The target was the HicB-like antitoxin of toxin-antitoxin system domain-containing protein.

Target sequence: MPSSALVYPVILSEFNDDGHYYTITSPNIPGMITQADTLSEAQTEAVDAIATMLDGTTYPLPQDSSSWILESNQQVHLITVDMDAWYHEKNEYLK

Starting binder: NNMSSFEKILEEFKNGIAEDLRKYAEENGKDMKNAEELVELLEKMVKDPKKAEPLFKLMEELGVPVKIRKLGYKLLKAIERHQKRLQ

Modelled complex:
């Protein structure tokens, strides 16, 4: 069984209206919303948010984000998610 | 008063969790009154993050799935980060 990671596109939206932060959403994963204060945190939060949404579901196929219409404060990032690693980490932490 | 981009994101996040709580209760034959009590506690936490403990305690007691409880924790973290940004 291959152990390759999943890759999903997400939209990072940058805001400066209540201090500086990013929001992370994805048309590929409806309902996924999270936020972070830095790009480094955004990557970590995106991995966790994606994994949380996928847990217990049939994983969606990655979409082609090149056709997404972006606002000027938005950019697409490709997020690699290793669900096996995520489960191992969460089993040590949450249970 | 214009709602900030962050307040709009918090509202969407909160509504998604509320919908998940109601859907879980409905799909699993749970008492919908418990779902509404959880939603009320969720709304209190969004207004004041210091009031988060009752929500998470009740979620655990009622056996709310870890997925939903983790989404609640992520919302709390977002609220707390927001308050720090304003200080």
């Amino acid at each position: 069984m291959p152990s390759s990671a999943l890759v999903y596109p997400v939209i990072l939206s940058e805001f400066n209206d209540d201090g500086h932060y990013y929001t992370i959403t994805s048309p590929n994963i409806p309902g996924m919303i999270t936020q972070a204060d830095t790009l480094s945190e955004a990557q970590t939060e995106a991995v966790d948010a994606i994994a949380t949404m996928l847990d217990g579901t049939t994983y969606p196929l990655p979409q082609d984000s090149s056709s997404w219409i972006l606002e000027s404060n938005q950019q697409v990032h490709l997020i690699t998610v290793d669900m096996d690693a995520w489960y191992h980490e969460k089993n040590e932490y949450l249970k | 008063n214009n709602m900030s981009s962050f307040e709009k994101i918090l509202e969407e996040f909160k509504n998604g969790i509320a919908e998940d709580l109601r859907k879980y209760a409905e799909e699993n034959g749970k008492d919908m009154k418990n779902a509404e009590e959880l939603v009320e506690l969720l709304e209190k936490m969004v207004k004041d993050p210091k009031k988060a403990e009752p929500l998470f305690k009740l979620m655990e007691e009622l056996g709310v799935p870890v997925k939903i409880r983790k989404l609640g924790y992520k919302l709390l973290k977002a609220i707390e980060r927001h308050q720090k940004r304003l200080q």

All structures and binding outcomes described here were computed predictions, not measurements.

## Step 1: K77T and R81V

The swaps K77T and R81V together seemed not to matter for predicted binding, so the starting design remained the running best. On binder helix 4, K77 had formed a salt bridge with target E45, while R81 had paired with target E41 and E45 and hydrogen-bonded to the Q35 backbone. In the shifted pose, T77 made no lasting contact and V81 only grazed target T34 and Q35. The salt bridges were apparently dispensable, or were offset by new contacts elsewhere.

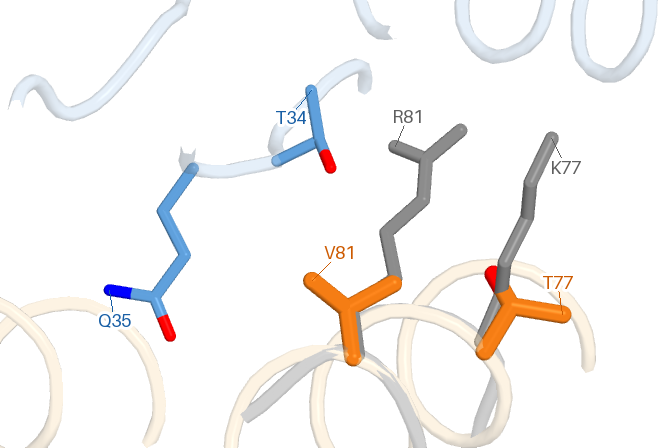
R81V and K77T near target T34 and Q35, with the old binder laid onto the new pose, old side chains in gray, new ones in orange and target residues in blue. In every panel, a dashed line is a polar contact in that particular model; some don't hold up in repeat predictions, and the text doesn't count them.

## Step 2: L71F, R81V and H82N

Swapped into the running best, L71F, R81V and H82N greatly boosted predicted binding, and all were carried forward. The pose shifted, and F71 lay against target G31 and M53, where leucine had met T52 and M53. V81 gave up the arginine's salt bridges to rest on target Q35, and position 82 exchanged contact with target D18 for a hydrogen bond to Q35. Helix 4 may have seated better overall, but no single swap could be credited.

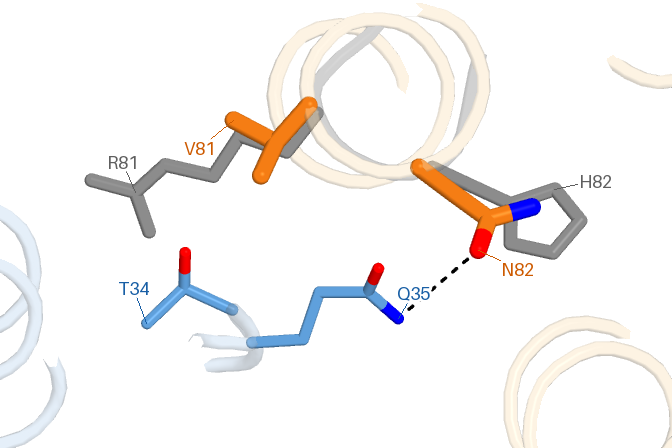
R81V and H82N near target T34 and Q35, with the old binder overlaid on the new pose.

## Step 3: S4I and A78M

The variant carrying S4I and A78M was predicted to associate far less readily than the running best and was dropped. Binder S4, in the opening loop, had touched target D18, and A78, on helix 4, had touched target I33. Neither replacement held a contact, and the binder adopted a different pose. Both sites may favor small side chains, although either swap alone could have been responsible.

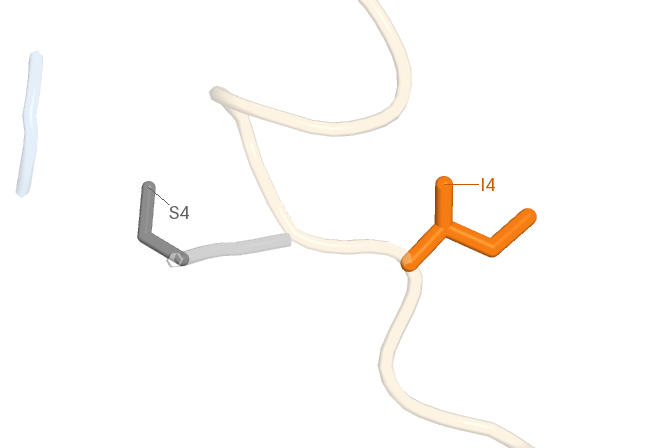
S4I, with the old binder overlaid on the new pose and no target residue near enough to draw.

## Step 4: S5I and R85H

Introducing S5I and R85H sharply lowered the binder's predicted affinity, and neither was kept. S5, on helix 1, had touched target F15 and hydrogen-bonded to D17. R85, on helix 4, had engaged target D18, Y21, Q35 and D37. The variant could not be placed reliably, so its contacts were unknown. Isoleucine lacks serine's hydroxyl, and histidine lacks arginine's reach and dependable charge, either of which could matter beside these aspartates.

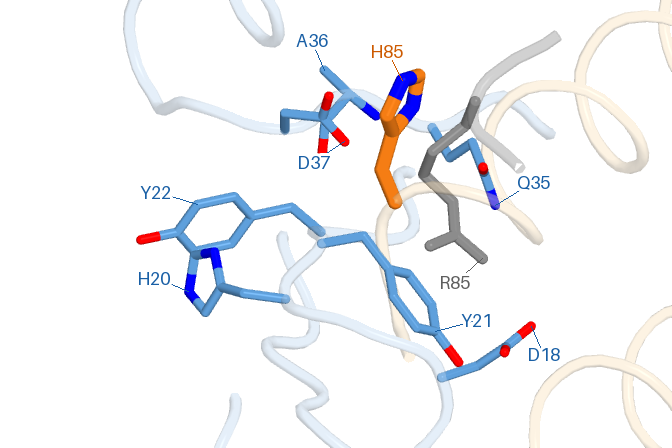
R85H laid onto the earlier design's pose, with target D18, Y21, Q35 and D37 among the residues drawn.

## Step 5: N82H

N82H, which restored the starting histidine on helix 4, appeared to make no difference to predicted binding and was not adopted. Both side chains lay against target Q35 and hydrogen-bonded to it, so the imidazole ring seemed able to stand in for the amide. This also suggested that H82N had not been needed for the gain in step 2.

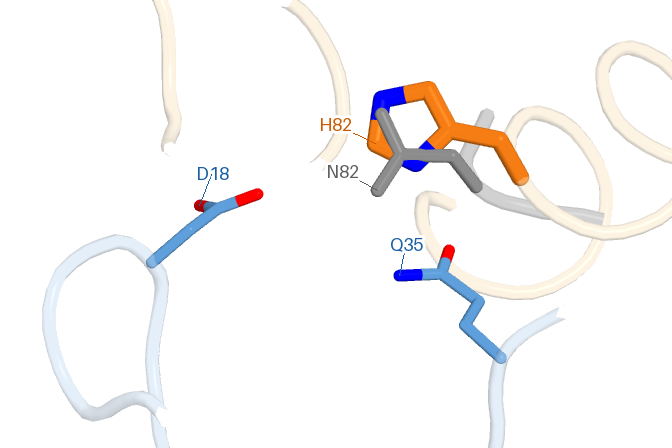
N82H beside target D18 and Q35.

## Step 6: L86Y

Placed in the running best, L86Y severely impaired modelled binding, so leucine stayed. At the end of helix 4, L86 had only brushed target D18, whereas tyrosine pressed against it and added a hydrogen bond. Neighboring binder R85 lost its hydrogen bond to target Q35 but gained a salt bridge with D37. These contacts did not explain so large a decline.

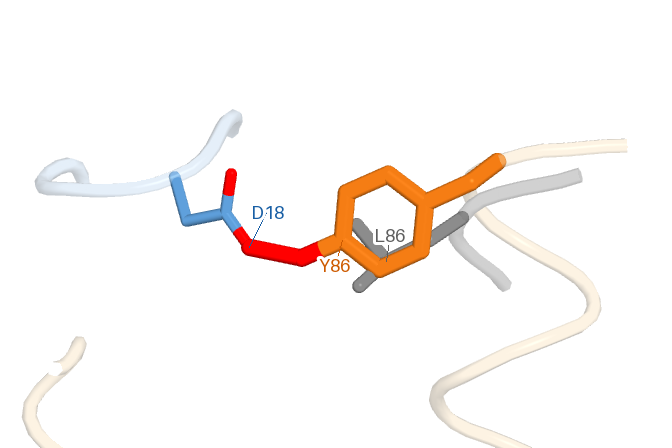
L86Y beside target D18.

## Step 7: K67Q and K74L

With K67Q and K74L, both on helix 4, the binder was predicted to associate more readily, and it became the running best. K67 had held no persistent contact, while Q67 hydrogen-bonded to the backbone of target M53. L74 kept the lysine's contacts with target A49 and M53 and added M32 and T52. Leucine plausibly suited this methionine-rich patch because it could be buried without stripping water from a charge, though the two swaps' contributions were not separated.

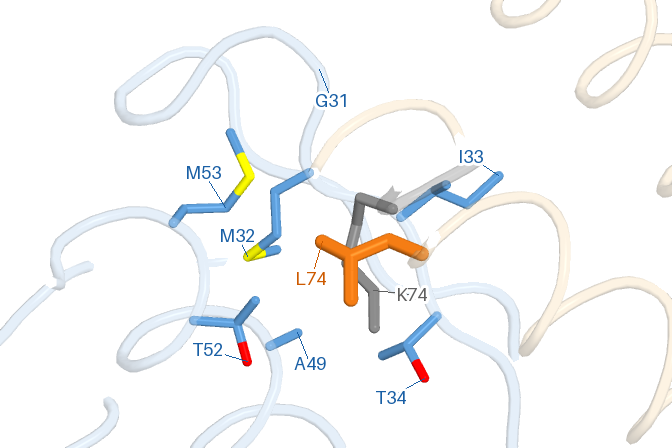
K74L among target residues including M32, A49, T52 and M53.

## Step 8: Q67N and L74F

Introducing Q67N and L74F lowered the expected affinity by a wide margin, and the pair was discarded. No trustworthy pose emerged. Asparagine, one carbon shorter than glutamine, may have fallen short of the target M53 backbone, or the rigid phenyl ring may have crowded the patch that leucine had occupied.

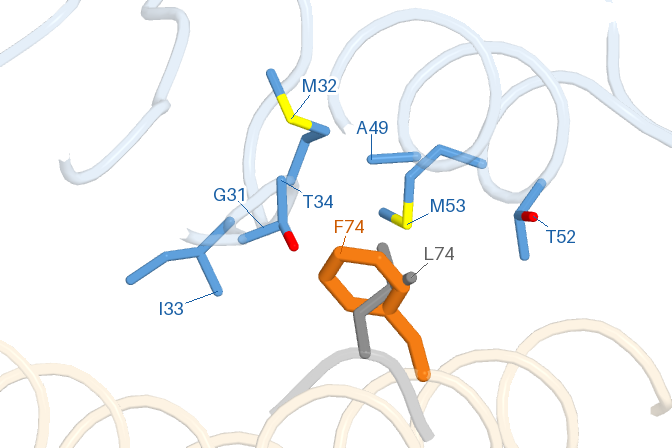
L74F with nearby target residues including M32, A49, T52 and M53.

## Step 9: F6Y and Q67F

F6Y and Q67F seemed to hurt predicted binding badly and were not retained. F6, on helix 1, had rested on target Y21 and Q35, with a backbone hydrogen bond to Y21. The variant's placement was too uncertain to reveal new contacts. Tyrosine's hydroxyl may have lacked room or a partner, and phenylalanine at position 67 had no polar side-chain group to offer the target M53 backbone.

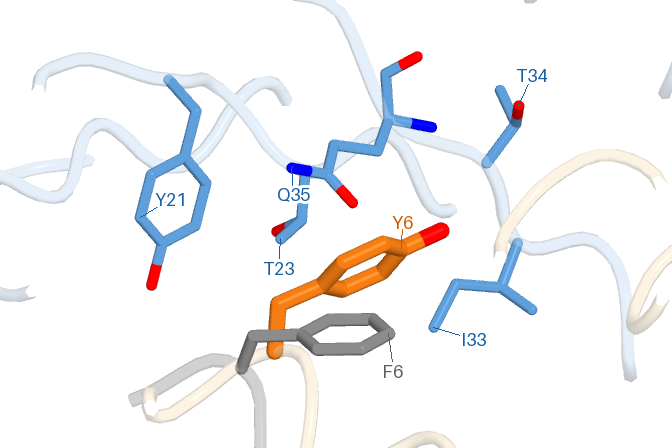
F6Y with target Y21, T23, I33, T34 and Q35.

## Step 10: S5H

Swapped in alone, S5H impaired computed binding, and serine was kept. Histidine preserved the contact with target F15 and the hydrogen bond from the binder backbone to target D17, but lost the side-chain bond to D17. Binder E7 also came close to the like-charged target D18. A small hydroxyl therefore appeared to suit this acidic loop better than a ring.

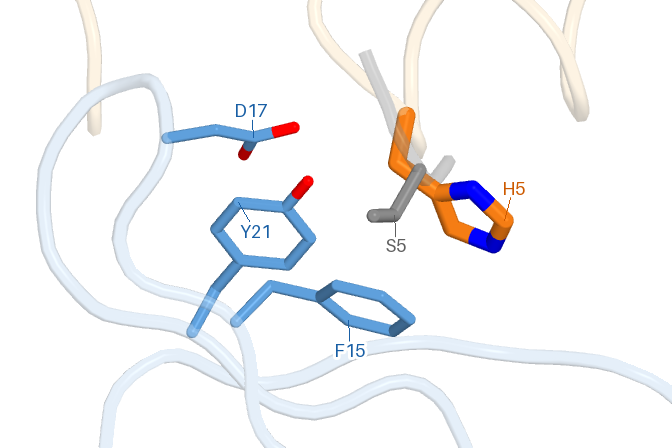
S5H beside target F15, D17 and Y21.

## Step 11: F6Y, K70R and L74F

The variant combining F6Y, K70R and L74F was expected to associate much less readily than the running best and was set aside. K70, on helix 4, had hydrogen-bonded to the backbones of target T52 and D55, but no dependable pose showed what arginine did there. Since F6Y and L74F had each appeared in another poorly ranked variant, the result said little about K70R itself.

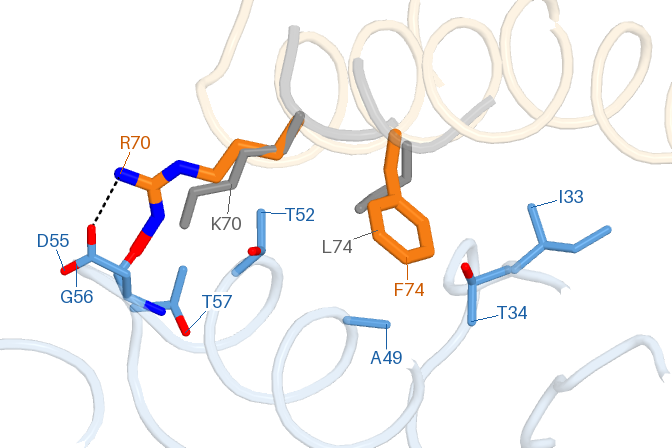
K70R and L74F with target residues including I33, A49, T52 and D55.

## Step 12: N82H

Introducing N82H into the current binder greatly raised its predicted affinity, giving a new running best. Asparagine had engaged only target Q35, whereas histidine hydrogen-bonded to both D18 and Q35 and also lay against Y21. Farther away, binder V66 and R69 gained contacts with target L94 and Y93, respectively. The same swap had been neutral in step 5, before K67Q and K74L, so its value evidently depended on the rest of helix 4, perhaps through how the ring was positioned.

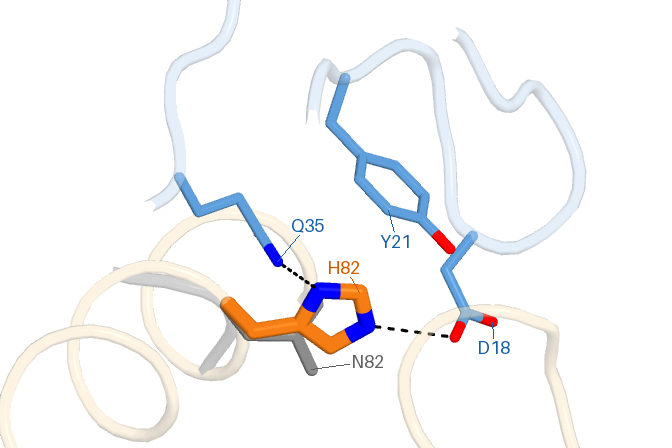
N82H with target D18, Y21 and Q35.

## Step 13: K70L and L74V

K70L and L74V seemed to leave predicted binding about where it was, and the running best stood. L70 touched target M53 but lost the lysine's hydrogen bonds to the backbones of T52, M53 and D55. The smaller V74 retained target M32, T52 and M53 while losing A49. Binder F6 gained packing, which may have compensated, or the lysine's bonds may have contributed little.

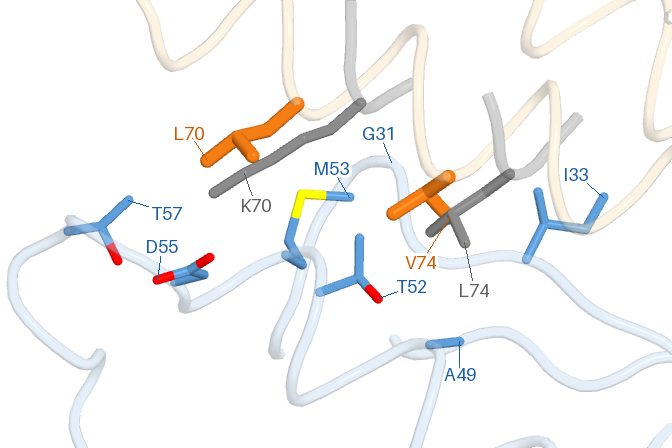
L74V and K70L near target residues including A49, T52, M53 and D55.

## Step 14: F71T, L75F and R85I

Built into the running best, the helix 4 swaps F71T, L75F and R85I strongly impaired predicted binding and were rejected. T71 kept target G31 but lost M53, and F75 only skimmed target I33, against which leucine had packed. I85 merely rested on target D37, without the arginine's salt bridge to it or hydrogen bond to Q35. As in step 4, losing R85 was a plausible cause, though neither variant isolated it.

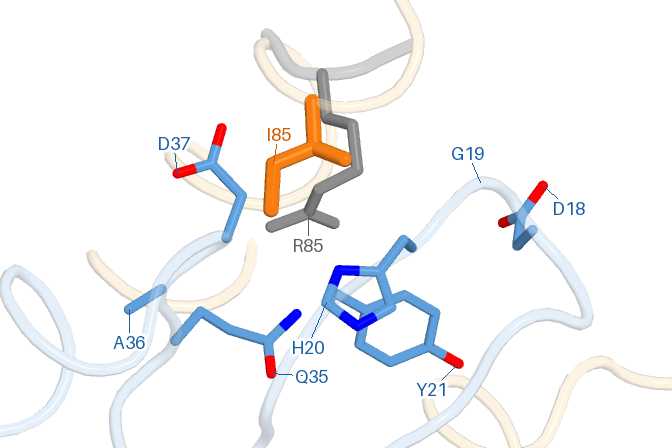
R85I with target residues including G19, Y21, Q35 and D37.

## Step 15: L10A and F71A

The variant with L10A and F71A was modelled to associate more readily than the running best and replaced it. Position 10, on helix 1, had no sustained target contact before or after. A71 scarcely reached target G31 and M53, on which phenylalanine had rested, and the binder's contacts with target Y93 and L94 disappeared. The contacts did not account for the gain, but an aromatic ring at position 71 was evidently unnecessary in this background.

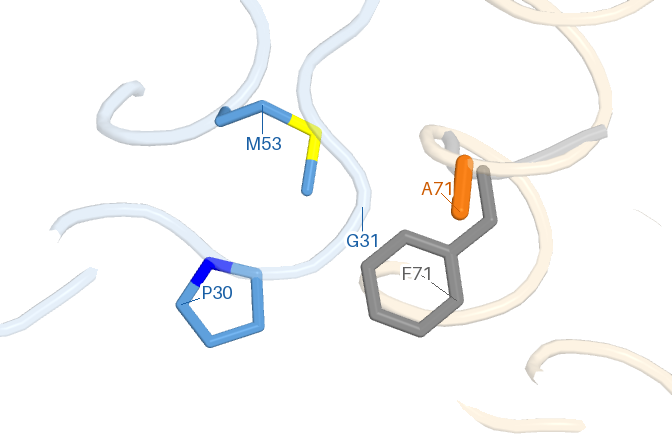
F71A near target P30, G31 and M53.

## Step 16: F13L

Introducing F13L into helix 1 lowered the computed affinity, so phenylalanine remained. Its ring had spanned target T25, G31 and I33, whereas leucine reached only I33. Because both side chains are hydrophobic, the loss suggested that this surface rewarded the breadth of the ring as well as its nonpolar character.

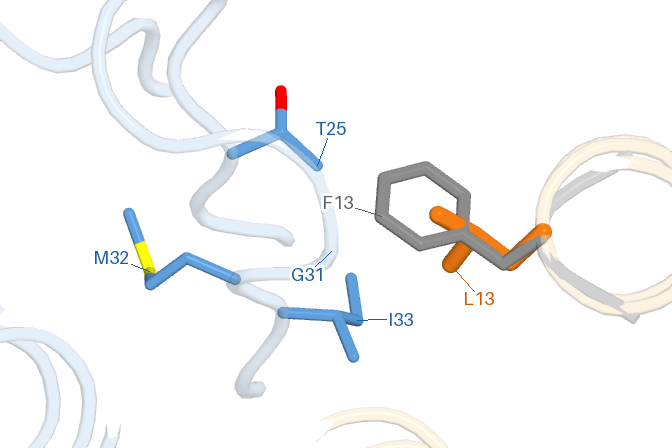
F13L beside target T25, G31, M32 and I33.

## Step 17: F6V

F6V appeared to do great harm to predicted binding and was not kept. Valine lost the packing against target Y21 and Q35 along with the backbone hydrogen bond to Y21. Nearby, binder S4 lost its hydrogen bond to target D18, and binder S5 its contact with target F15. The ring probably anchored the start of helix 1 in a way that a short, branched side chain could not.

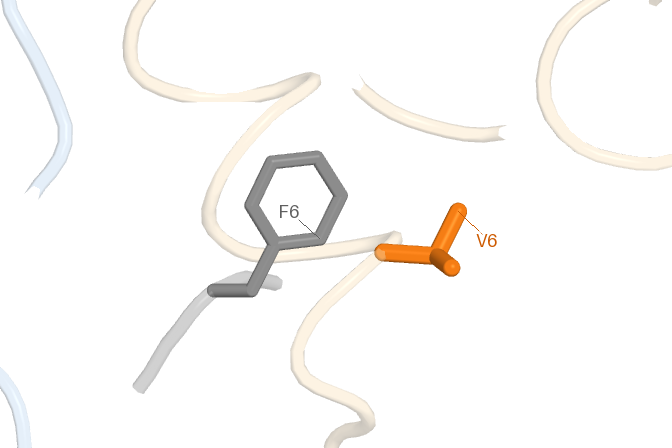
F6V, with the old binder overlaid on the new pose and no target residue within drawing range.

## Step 18: Q67H, L74Y and L75V

Swapped in together, Q67H, L74Y and L75V weakened modelled binding, leaving the running best unchanged. H67 lost the hydrogen bond to the target M53 backbone. Y74 traded target M32 for I33 and hydrogen-bonded to T52, while V75 sat more closely on target I33 than leucine had. These additions may not have repaid the lost bond or the cost of fitting a ring at position 74.

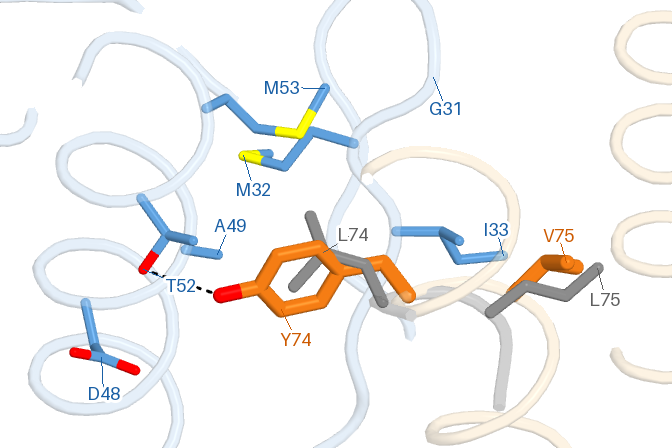
L74Y and L75V among target residues including M32, I33, T52 and M53.

## Step 19: S5K and F6L

Introducing S5K and F6L steeply lowered predicted affinity, and both were discarded. K5 kept the contact with target F15 and the backbone hydrogen bond to D17, but lost serine's side-chain bond. L6 still touched target Y21 but neither hydrogen-bonded to it nor reached Q35. Given the single swaps in steps 10 and 17, both changes could have contributed.

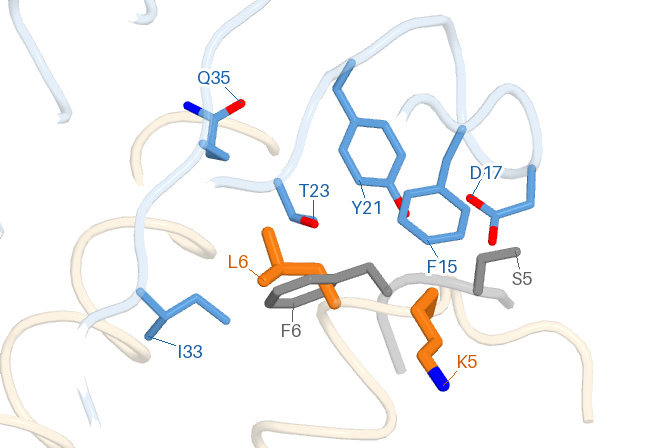
S5K and F6L with target residues including F15, D17, Y21 and Q35.

## The final design and the target's preferences

The overall best design was that of step 15. It differed from the start by L10A, K67Q, L71A, K74L and R81V, and was predicted to bind far better, with a confidently modelled interface.

Final binder: NNMSSFEKIAEEFKNGIAEDLRKYAEENGKDMKNAEELVELLEKMVKDPKKAEPLFKLMEELGVPVQIRKAGYLLLKAIEVHQKRLQ

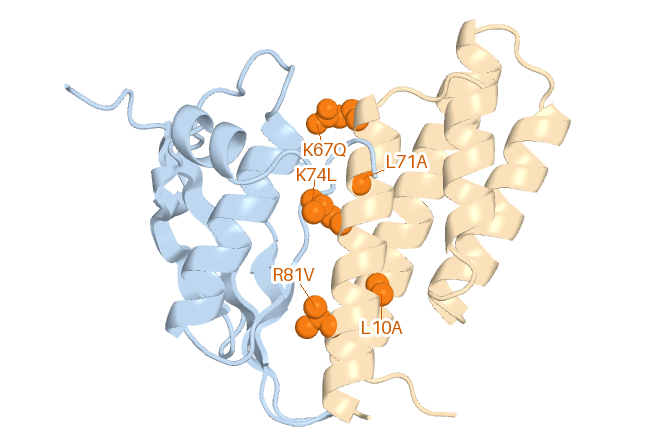
The final complex, with the target in pale blue, the binder in pale orange and side chains that differ from the start as orange spheres.

On binder helix 1, the predictions favored serine at position 5 for hydrogen bonding to target D17, phenylalanine at 6 against target Y21 and Q35, and phenylalanine at 13 across target T25, G31 and I33. Each preference was supported by a single swap.

On helix 4, they favored histidine at 82, linking target D18 and Q35, once binder Q67 and L74 were present. Combined swaps pointed less firmly to glutamine at 67 for the target M53 backbone, a compact aliphatic residue at 74 for the patch around target M32 and M53, and arginine at 85 for target Q35 and D37. Binder positions 70, 71, 77 and 81 appeared more tolerant.

The predictions disfavored larger residues at binder position 5, aliphatic replacements at 6 or 13, and tyrosine at 86. Variants with tyrosine at 6, an aromatic residue at 74, or added bulk at both 4 and 78 also fared poorly, although none of those swaps was tested alone.